# A nanobody interface on ribosomal RNA large subunit methyltransferase H

A protein surface crowded with charges poses a chemical problem: a binder must displace water from polar groups and compensate with contacts of its own. The site considered here mixes arginine, lysine and acidic side chains with small nonpolar patches. It belongs to ribosomal RNA large subunit methyltransferase H from Burkholderia ambifaria, and the binder is a 123-residue nanobody. All structures and outcomes below come from computation, and no binding has been measured.

Target sequence: MKLFILAVGHKMPGWIASGFDEYTKRMPPELRIELREIKPELRSGGRSAESVMAAERQKIEAALPKGARIVALDERGRDWTTMQLAQALPAWQQDGRDVAFVIGGADGLDPELKARADVLLRISSMTLPHGMVRVLLAEQLYRAWSITQNHPYHRA

Starting nanobody: QVQLVESGGGLVQAGGSLRLSCAASGFLSDIKATGWYRQAPGKEREFVAAIRWEYGITYYADSVKGRFTISRDNAKNTVYLQMNSLKPEDTAVYYCAVYLRGRATSAGYKTYWGQGTQVTVSS

Predicted starting complex, target first:
């Protein structure tokens, strides 16, 4: 099973890239994380948020691994604890499908994509900058794995 | 396997209302969400609304927000689309769609479609 993070946004500040890499580099080979950045759509010509999200959805769908379990990050999603994420990882590994976490742009994810996602996940009830979301997700994936291994990290 | 039967289409004057139904049968425990799409002549099929199995979360296209309401009746395995304040631009064939658990394609589309029901809104 491979883990994918499809995130709308590119040219992130150095601290975002460093923070993300800090946790993804710690992942075991069987849970390697691949980042696929999706170029944000331009708001030129007064385009609606719906138009921008739909265009971003098309790019996301083109970048999705075939047959992947889609975990869309959404404020209306499941409010999972770290323990619940740690419980999901072994179940997903047994299923054998790749897992793609999808993070929307400034306007959020297209409603059609969210409707089709296998899981809707809420990372935090607090509002976060988009670049921070990928860092938190990488940290939580590593922490969840460390729980499954009884690794000392999860207590830090 | 899932079977879908749409009903409730017809001719209505602008400002009027229609209620579409989509009755689902077959292996329903695999259903993740149900949705409505529409296709006007010469246009691409477009998303209208969806309701997820988990938590009953609903989604709407901006063009129908506040006018259309999607709901479901789990006892009858039926999904409804209440369409109020209808406009001539709502004229289309409306399709029910079902998303199955664990199904994603490179195109990100549905596994099962209904045959469609015509909605015509006259000015």
């Amino acid at each position: 099973m491979k883990l994918f993070i499809l995130a709308v946004g590119h040219k992130m500040p150095g601290w975002i890239a460093s923070g993300f890499d800090e946790y993804t580099k710690r992942m075991p080979p069987e849970l390697r994380i691949e980042l696929r950045e999706i170029k944000p759509e331009l708001r030129s010509g007064g385009r609606s948020a719906e138009s921008v999200m739909a265009a971003e959805r098309q790019k996301i769908e083109a970048a999705l691994p075939k047959g992947a379990r889609i975990v869309a990050l959404d404020e209306r999603g499941r409010d999972w604890t770290t323990m619940q994420l740690a419980q999901a990882l072994p179940a997903w590994q047994q299923d054998g499908r790749d897992v793609a976490f999808v993070i929307g742009g400034a306007d959020g994810l297209d409603p059609e994509l969210k409707a089709r996602a296998d899981v809707l996940l809420r990372i935090s009830s607090m509002t976060l900058p988009h670049g921070m979301v990928r860092v938190l997700l990488a940290e939580q994936l590593y922490r969840a794995w460390s729980i499954t291994q009884n690794h000392p990290y999860h207590r830090a | 396997q899932v079977q879908l039967v749409e009903s409730g289409g017809g001719l209505v004057q602008a400002g009027g209302s229609l209620r579409l139904s989509c009755a689902a049968s077959g292996f329903l425990s695999d259903i993740k969400a149900t949705g409505w799409y529409r296709q006007a002549p010469g246009k691409e099929r477009e998303f209208v609304a969806a309701i997820r199995w988990e938590y009953g979360i609903t989604y709407y296209a901006d063009s129908v927000k506040g006018r259309f309401t999607i709901s479901r009746d789990n006892a009858k395995n039926t999904v409804y689309l209440q369409m109020n304040s209808l406009k001539p631009e709502d004229t289309a064939v409306y399709y029910c769609a079902v998303y199955l658990r664990g199904r994603a394609t490179s195109a990100g589309y549905k596994t099962y479609w209904g045959q469609g029901t015509q909605v015509t809104v006259s000015s």

Numbering is sequential along each chain and follows no antibody scheme. Each mutant adds one change to the running best, initially the starting nanobody.

## Contacts along the target's 111–116 helix

Y99F, applied to this binder, is predicted to bind about as well as the running best. In CDR3, tyrosine and phenylalanine both rest against target R116, so the hydroxyl appears dispensable. Y99 stays.

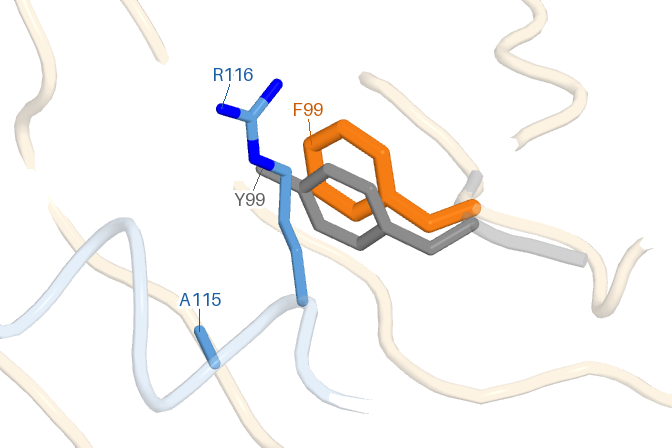
Y99F beside target A115 and R116, with the old side chain gray, the new one orange and target residues blue. Dashes in these pictures mark polar contacts in a single prediction; a bond that most other predictions lack is treated as absent in the text.

Predicted affinity after Y59V stands level with that of the running best, and the change is not kept. The CDR2 tyrosine covers target P111, K114 and A115, whereas valine no longer reaches P111. New packing by binder F47 on target A115, and by binder I57 on target L120, may compensate.

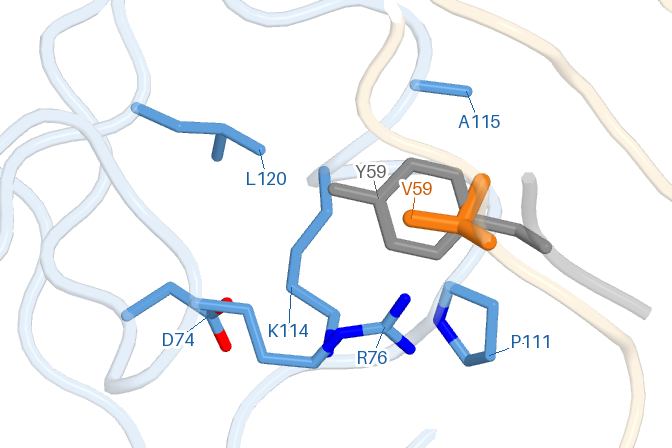
Y59V with target P111, K114, A115 and L120.

R52K is predicted to reduce affinity. The CDR2 arginine hydrogen-bonds to the target backbone at K114, A115 and A117, around the end of the helix, and lies against A115 and L120. The lysine mutant has no reliable modeled pose. Since the charge is conserved, the broad, branched hydrogen-bonding group of arginine is probably what matters, and it is retained.

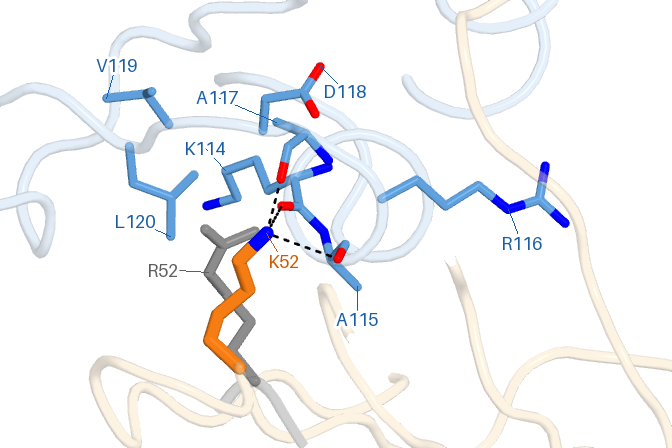
R52K beside target residues K114 to L120.

## CDR3 and CDR2 on either side of the helix

When G108R is introduced into the running best, predicted binding is essentially unchanged. The CDR3 glycine has no consistent target contact, while arginine reaches target L64. Binder K32 also settles against target R116, and binder F47 leaves target P111. The change is set aside.

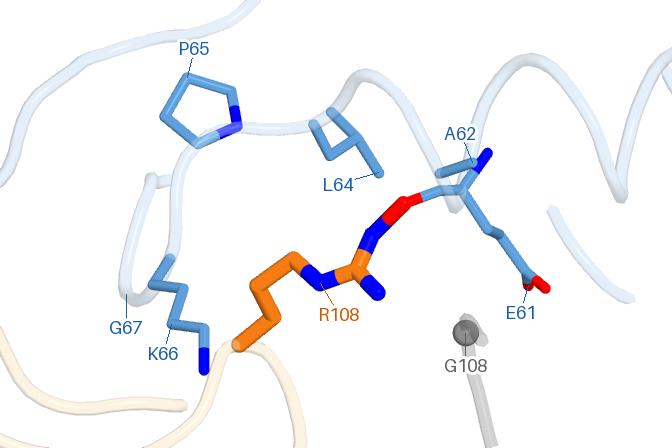
G108R near target L64, with the old binder superimposed on the new pose.

The modeled complex suggests that G108Y does not change binding. Tyrosine meets target L64 and I70, nonpolar partners that glycine does not engage, but the added contact brings no evident benefit. G108 remains.

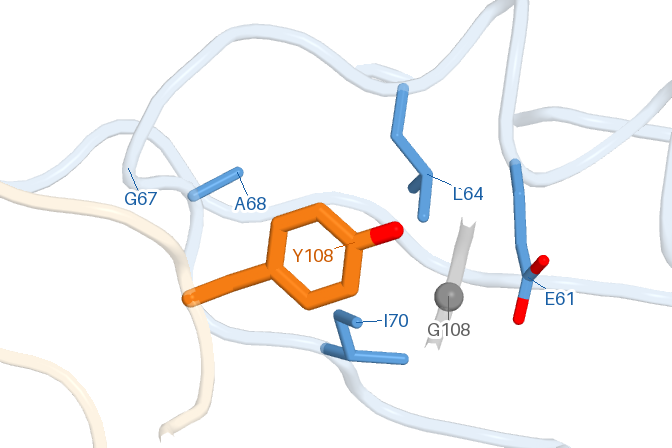
G108Y near target L64 and I70, with the old binder superimposed on the new pose.

R52W is predicted to yield a far looser binder and is discarded. No dependable pose emerges. The bulky indole presumably cannot reproduce the arginine's hydrogen bonds to the target backbone at K114, A115 and A117.

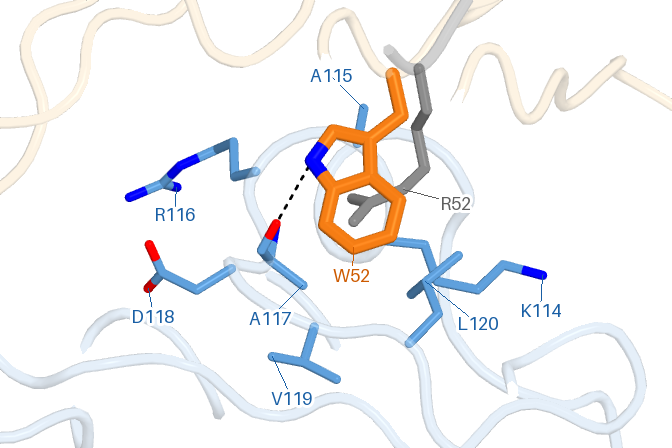
R52W beside target residues K114 to L120.

Predicted affinity after Y109N stands above that of the running best, and the change is carried forward. The CDR3 tyrosine only grazes target R116. Asparagine instead brushes target A68, I70, R97 and D118, while binder F47 loses contact with target P111. These light contacts do not explain the gain, although a smaller polar residue may let the loop settle more easily.

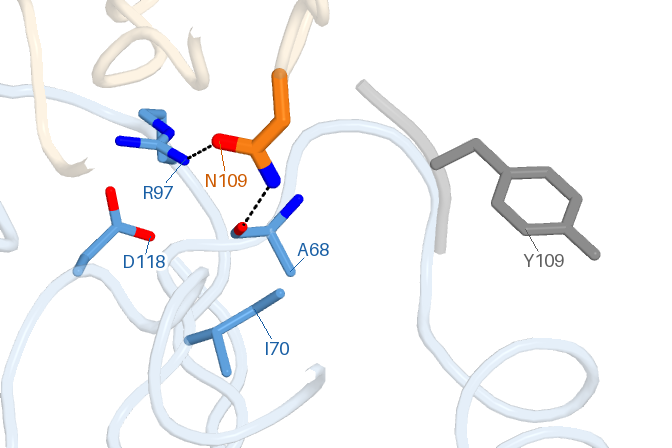
Y109N with target A68, I70, R97 and D118, the old binder superimposed on the new pose.

## The faces of target R116, K114 and A115

Y99V is predicted to reduce affinity sharply and is dropped. Valine still touches target R116, but binder K32 loses its hydrogen bond to the R116 backbone, and the backbone of binder G102 loses its bond to target R97. Binder R101 approaches the like-charged R97, and a new bond from binder N109 to the R116 backbone does not offset these losses. The ring may help organize the surrounding loops.

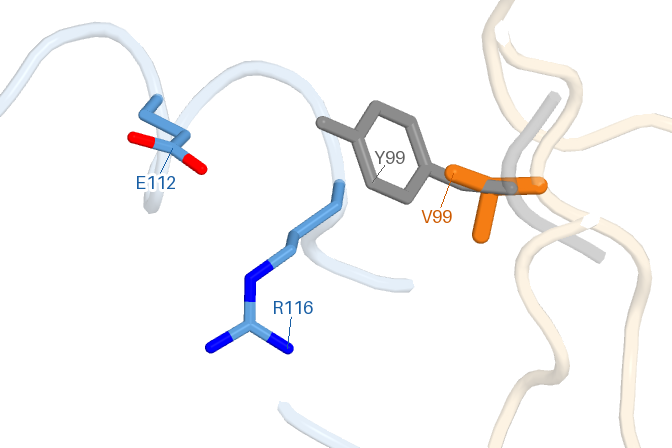
Y99V with target E112 and R116.

When Y99Q is introduced, predicted binding is greatly weakened, so Y99 again stays. Glutamine keeps the contact with target R116, and binder F47 regains target P111, so the contacts alone do not account for the decline. Phenylalanine is tolerated where valine and glutamine are not, which suggests that the arginine favors an aromatic face, perhaps through a cation–π interaction.

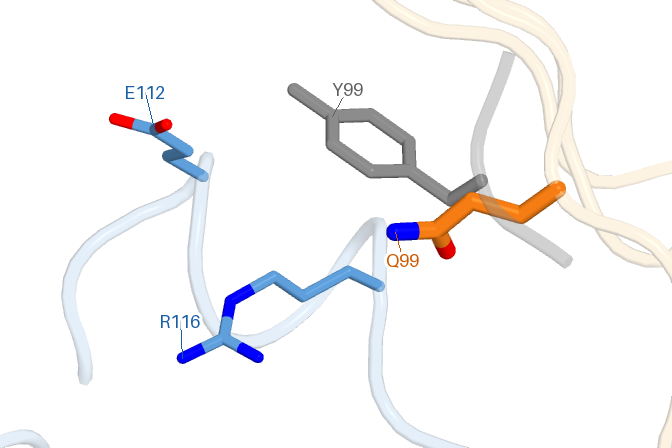
Y99Q with target E112 and R116.

The modeled complex suggests that Y59K loosens binding substantially, and it is not adopted. Tyrosine packs on target P111, K114 and A115, whereas the lysine mutant cannot be placed with confidence. A positive charge is plausibly costly on this small nonpolar patch, next to the target's own lysine.

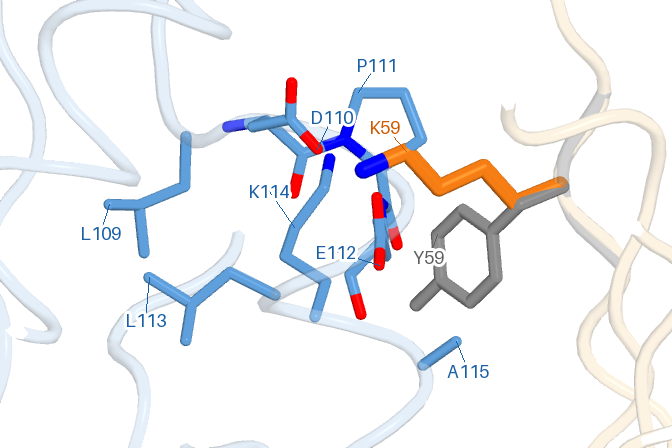
Y59K beside target residues L109 to A115, with the mutant superimposed on the earlier design's pose.

Y59R is predicted to yield a much looser binder, also with an uncertain pose, and Y59 is retained. Because the much smaller valine is tolerated, loss of the ring's contact with target P111 is an unlikely cause. A long cationic side chain near target K114 is the feature that both unfavorable changes share.

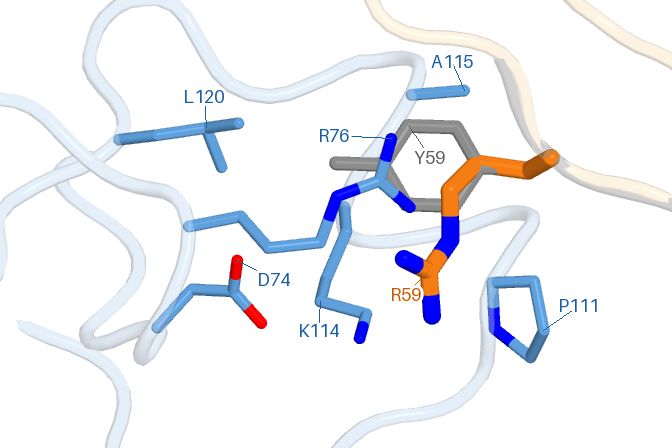
Y59R with target R76, P111, K114 and A115, the mutant superimposed on the earlier design's pose.

## The loops around target R78 and D118

Predicted affinity after Y55L stands level with that of the running best. In this background the CDR2 tyrosine makes only glancing contact with target R78, and leucine similarly skims R76, G77 and R78. The ring seems to contribute little, and leucine is not kept.

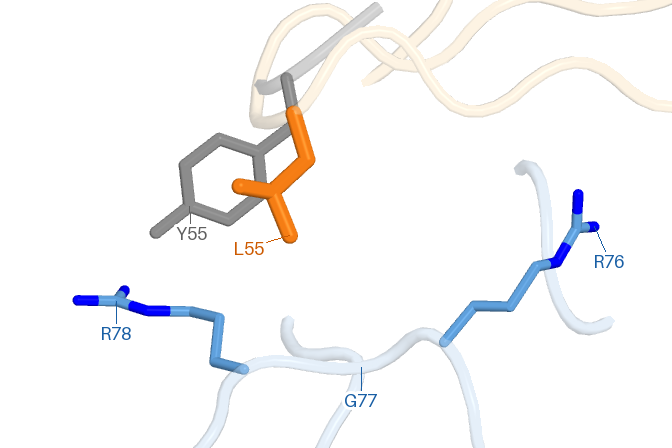
Y55L with target R76, G77 and R78.

K32I is predicted to enhance affinity and joins the running best. The CDR1 lysine packs on target R116 and D118, forms a salt bridge with D118 and hydrogen-bonds to the R116 backbone. Isoleucine keeps only the packing. Meanwhile binder N109 gains a hydrogen bond to D118, and binder R101 moves near the like-charged target R69. Isoleucine may preserve the useful contact without the cost of stripping water from a charge, leaving D118 available to CDR3.

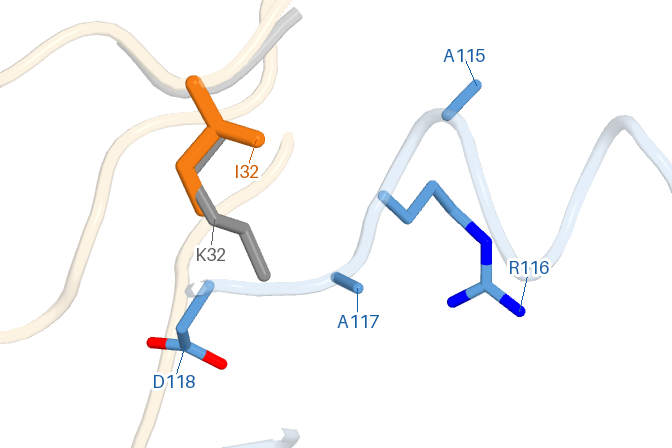
K32I with target R116 and D118.

When I32R is introduced, predicted binding is severely weakened, and I32 stays. Arginine forms a salt bridge with target D118, packs on it and hydrogen-bonds to its backbone. However, the packing on target R116 disappears, as does the bond from binder R101 to the D118 backbone. Arginine may compete with CDR3 for that residue. Both cationic residues form the salt bridge, yet both fare worse than isoleucine.

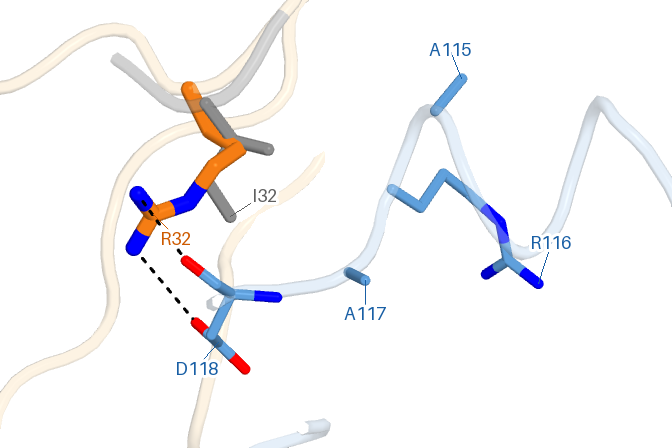
I32R with target R116 and D118.

The modeled complex suggests that Y55T leaves binding about the same. Tyrosine now lies against target R78, while the shorter threonine scarcely reaches it, so this packing appears to be worth little. The running best is unchanged.

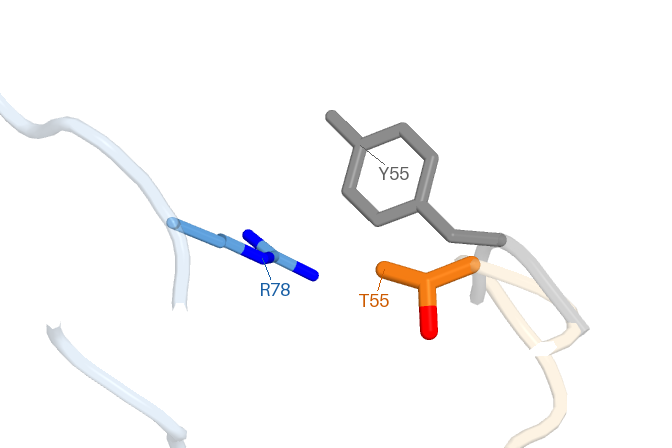
Y55T beside target R78.

Y55E is predicted to yield a tighter binder and is carried forward. Glutamate replaces the packing on target R78 with a salt bridge, alongside the one made by binder E54. Since tyrosine, leucine and threonine behave alike here, charge complementarity is the likely source of the gain.

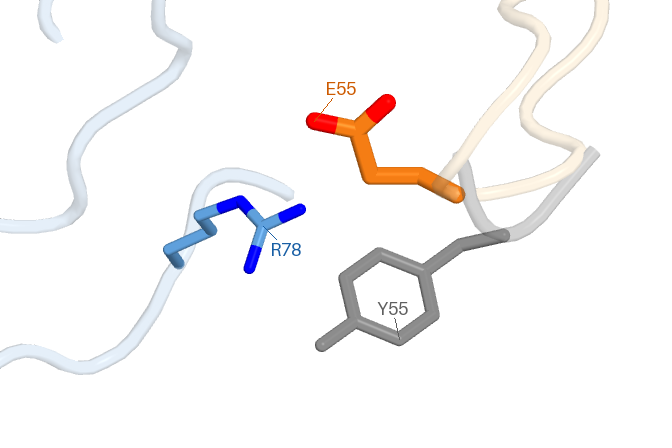
Y55E beside target R78.

## The helix end and the loop at target R97

Predicted affinity after R52P stands far below that of the running best, and R52 is retained. The mutant has no well-defined pose. Proline cannot donate the arginine's hydrogen bonds to the target backbone at K114, A115 and A117, and it may also distort CDR2.

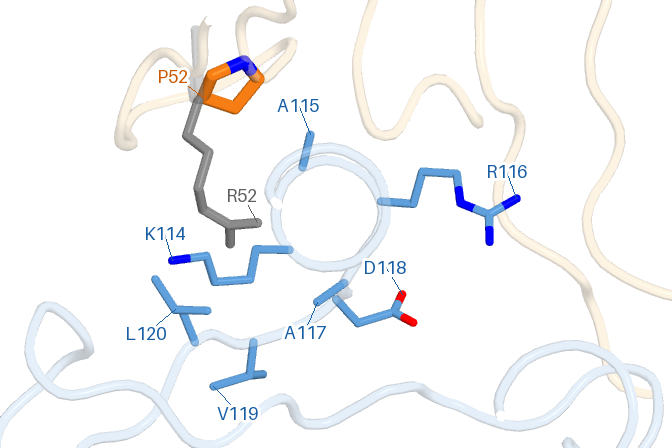
R52P beside target residues K114 to L120.

T105K is predicted to be neutral for affinity and is not kept. The CDR3 threonine lightly touches target D95 and R97, while lysine forms a salt bridge with target D98. That pairing may be too exposed to water to add much.

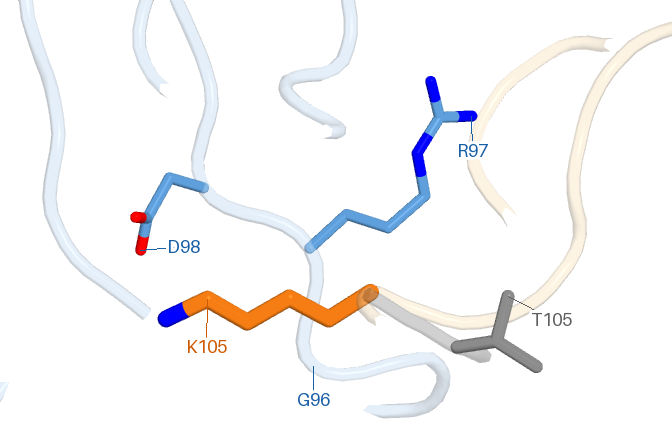
T105K with target R97 and D98.

## What the predictions favor at this site

The best design combines Y109N, K32I and Y55E, and its predicted binding is far better than that of the starting nanobody, with a confidently modeled interface.

Final nanobody: QVQLVESGGGLVQAGGSLRLSCAASGFLSDIIATGWYRQAPGKEREFVAAIRWEEGITYYADSVKGRFTISRDNAKNTVYLQMNSLKPEDTAVYYCAVYLRGRATSAGNKTYWGQGTQVTVSS

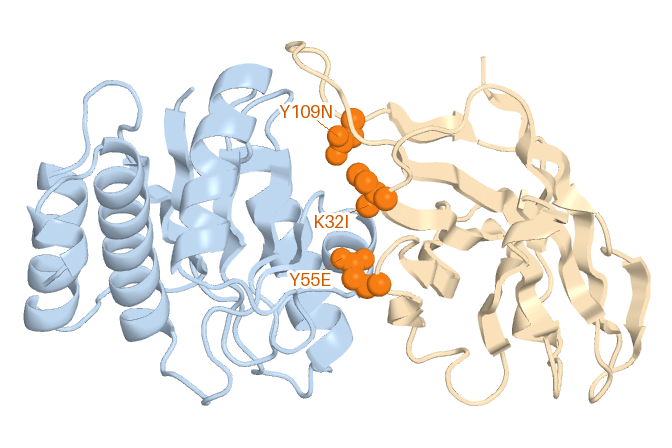
The final complex, with the target pale blue, the binder pale orange and the side chains that differ from the start as orange spheres.

The predictions favor arginine at binder position 52, hydrogen-bonded to the target backbone at the helix end, and an aromatic ring at 99 against target R116. Position 59 suits an uncharged side chain that packs on target K114 and A115. Isoleucine is preferred at 32, against target R116 and D118, and glutamate at 55, facing target R78. Asparagine at 109 hydrogen-bonds to target R97 and D118 in the final model. Binder Y37 and F47 on target E112, E54 on target R78, and I57 on target R76 also contribute contacts, although these positions are untested.

The changes to avoid are replacing R52, even with lysine, removing the ring at 99, and placing a positive charge at 59 or 32. Extra contacts from 105 or 108 bring no predicted benefit. The value of a salt bridge depends on its location: the models favor an acid beside target R78, but prefer nonpolar packing from position 32 at target D118.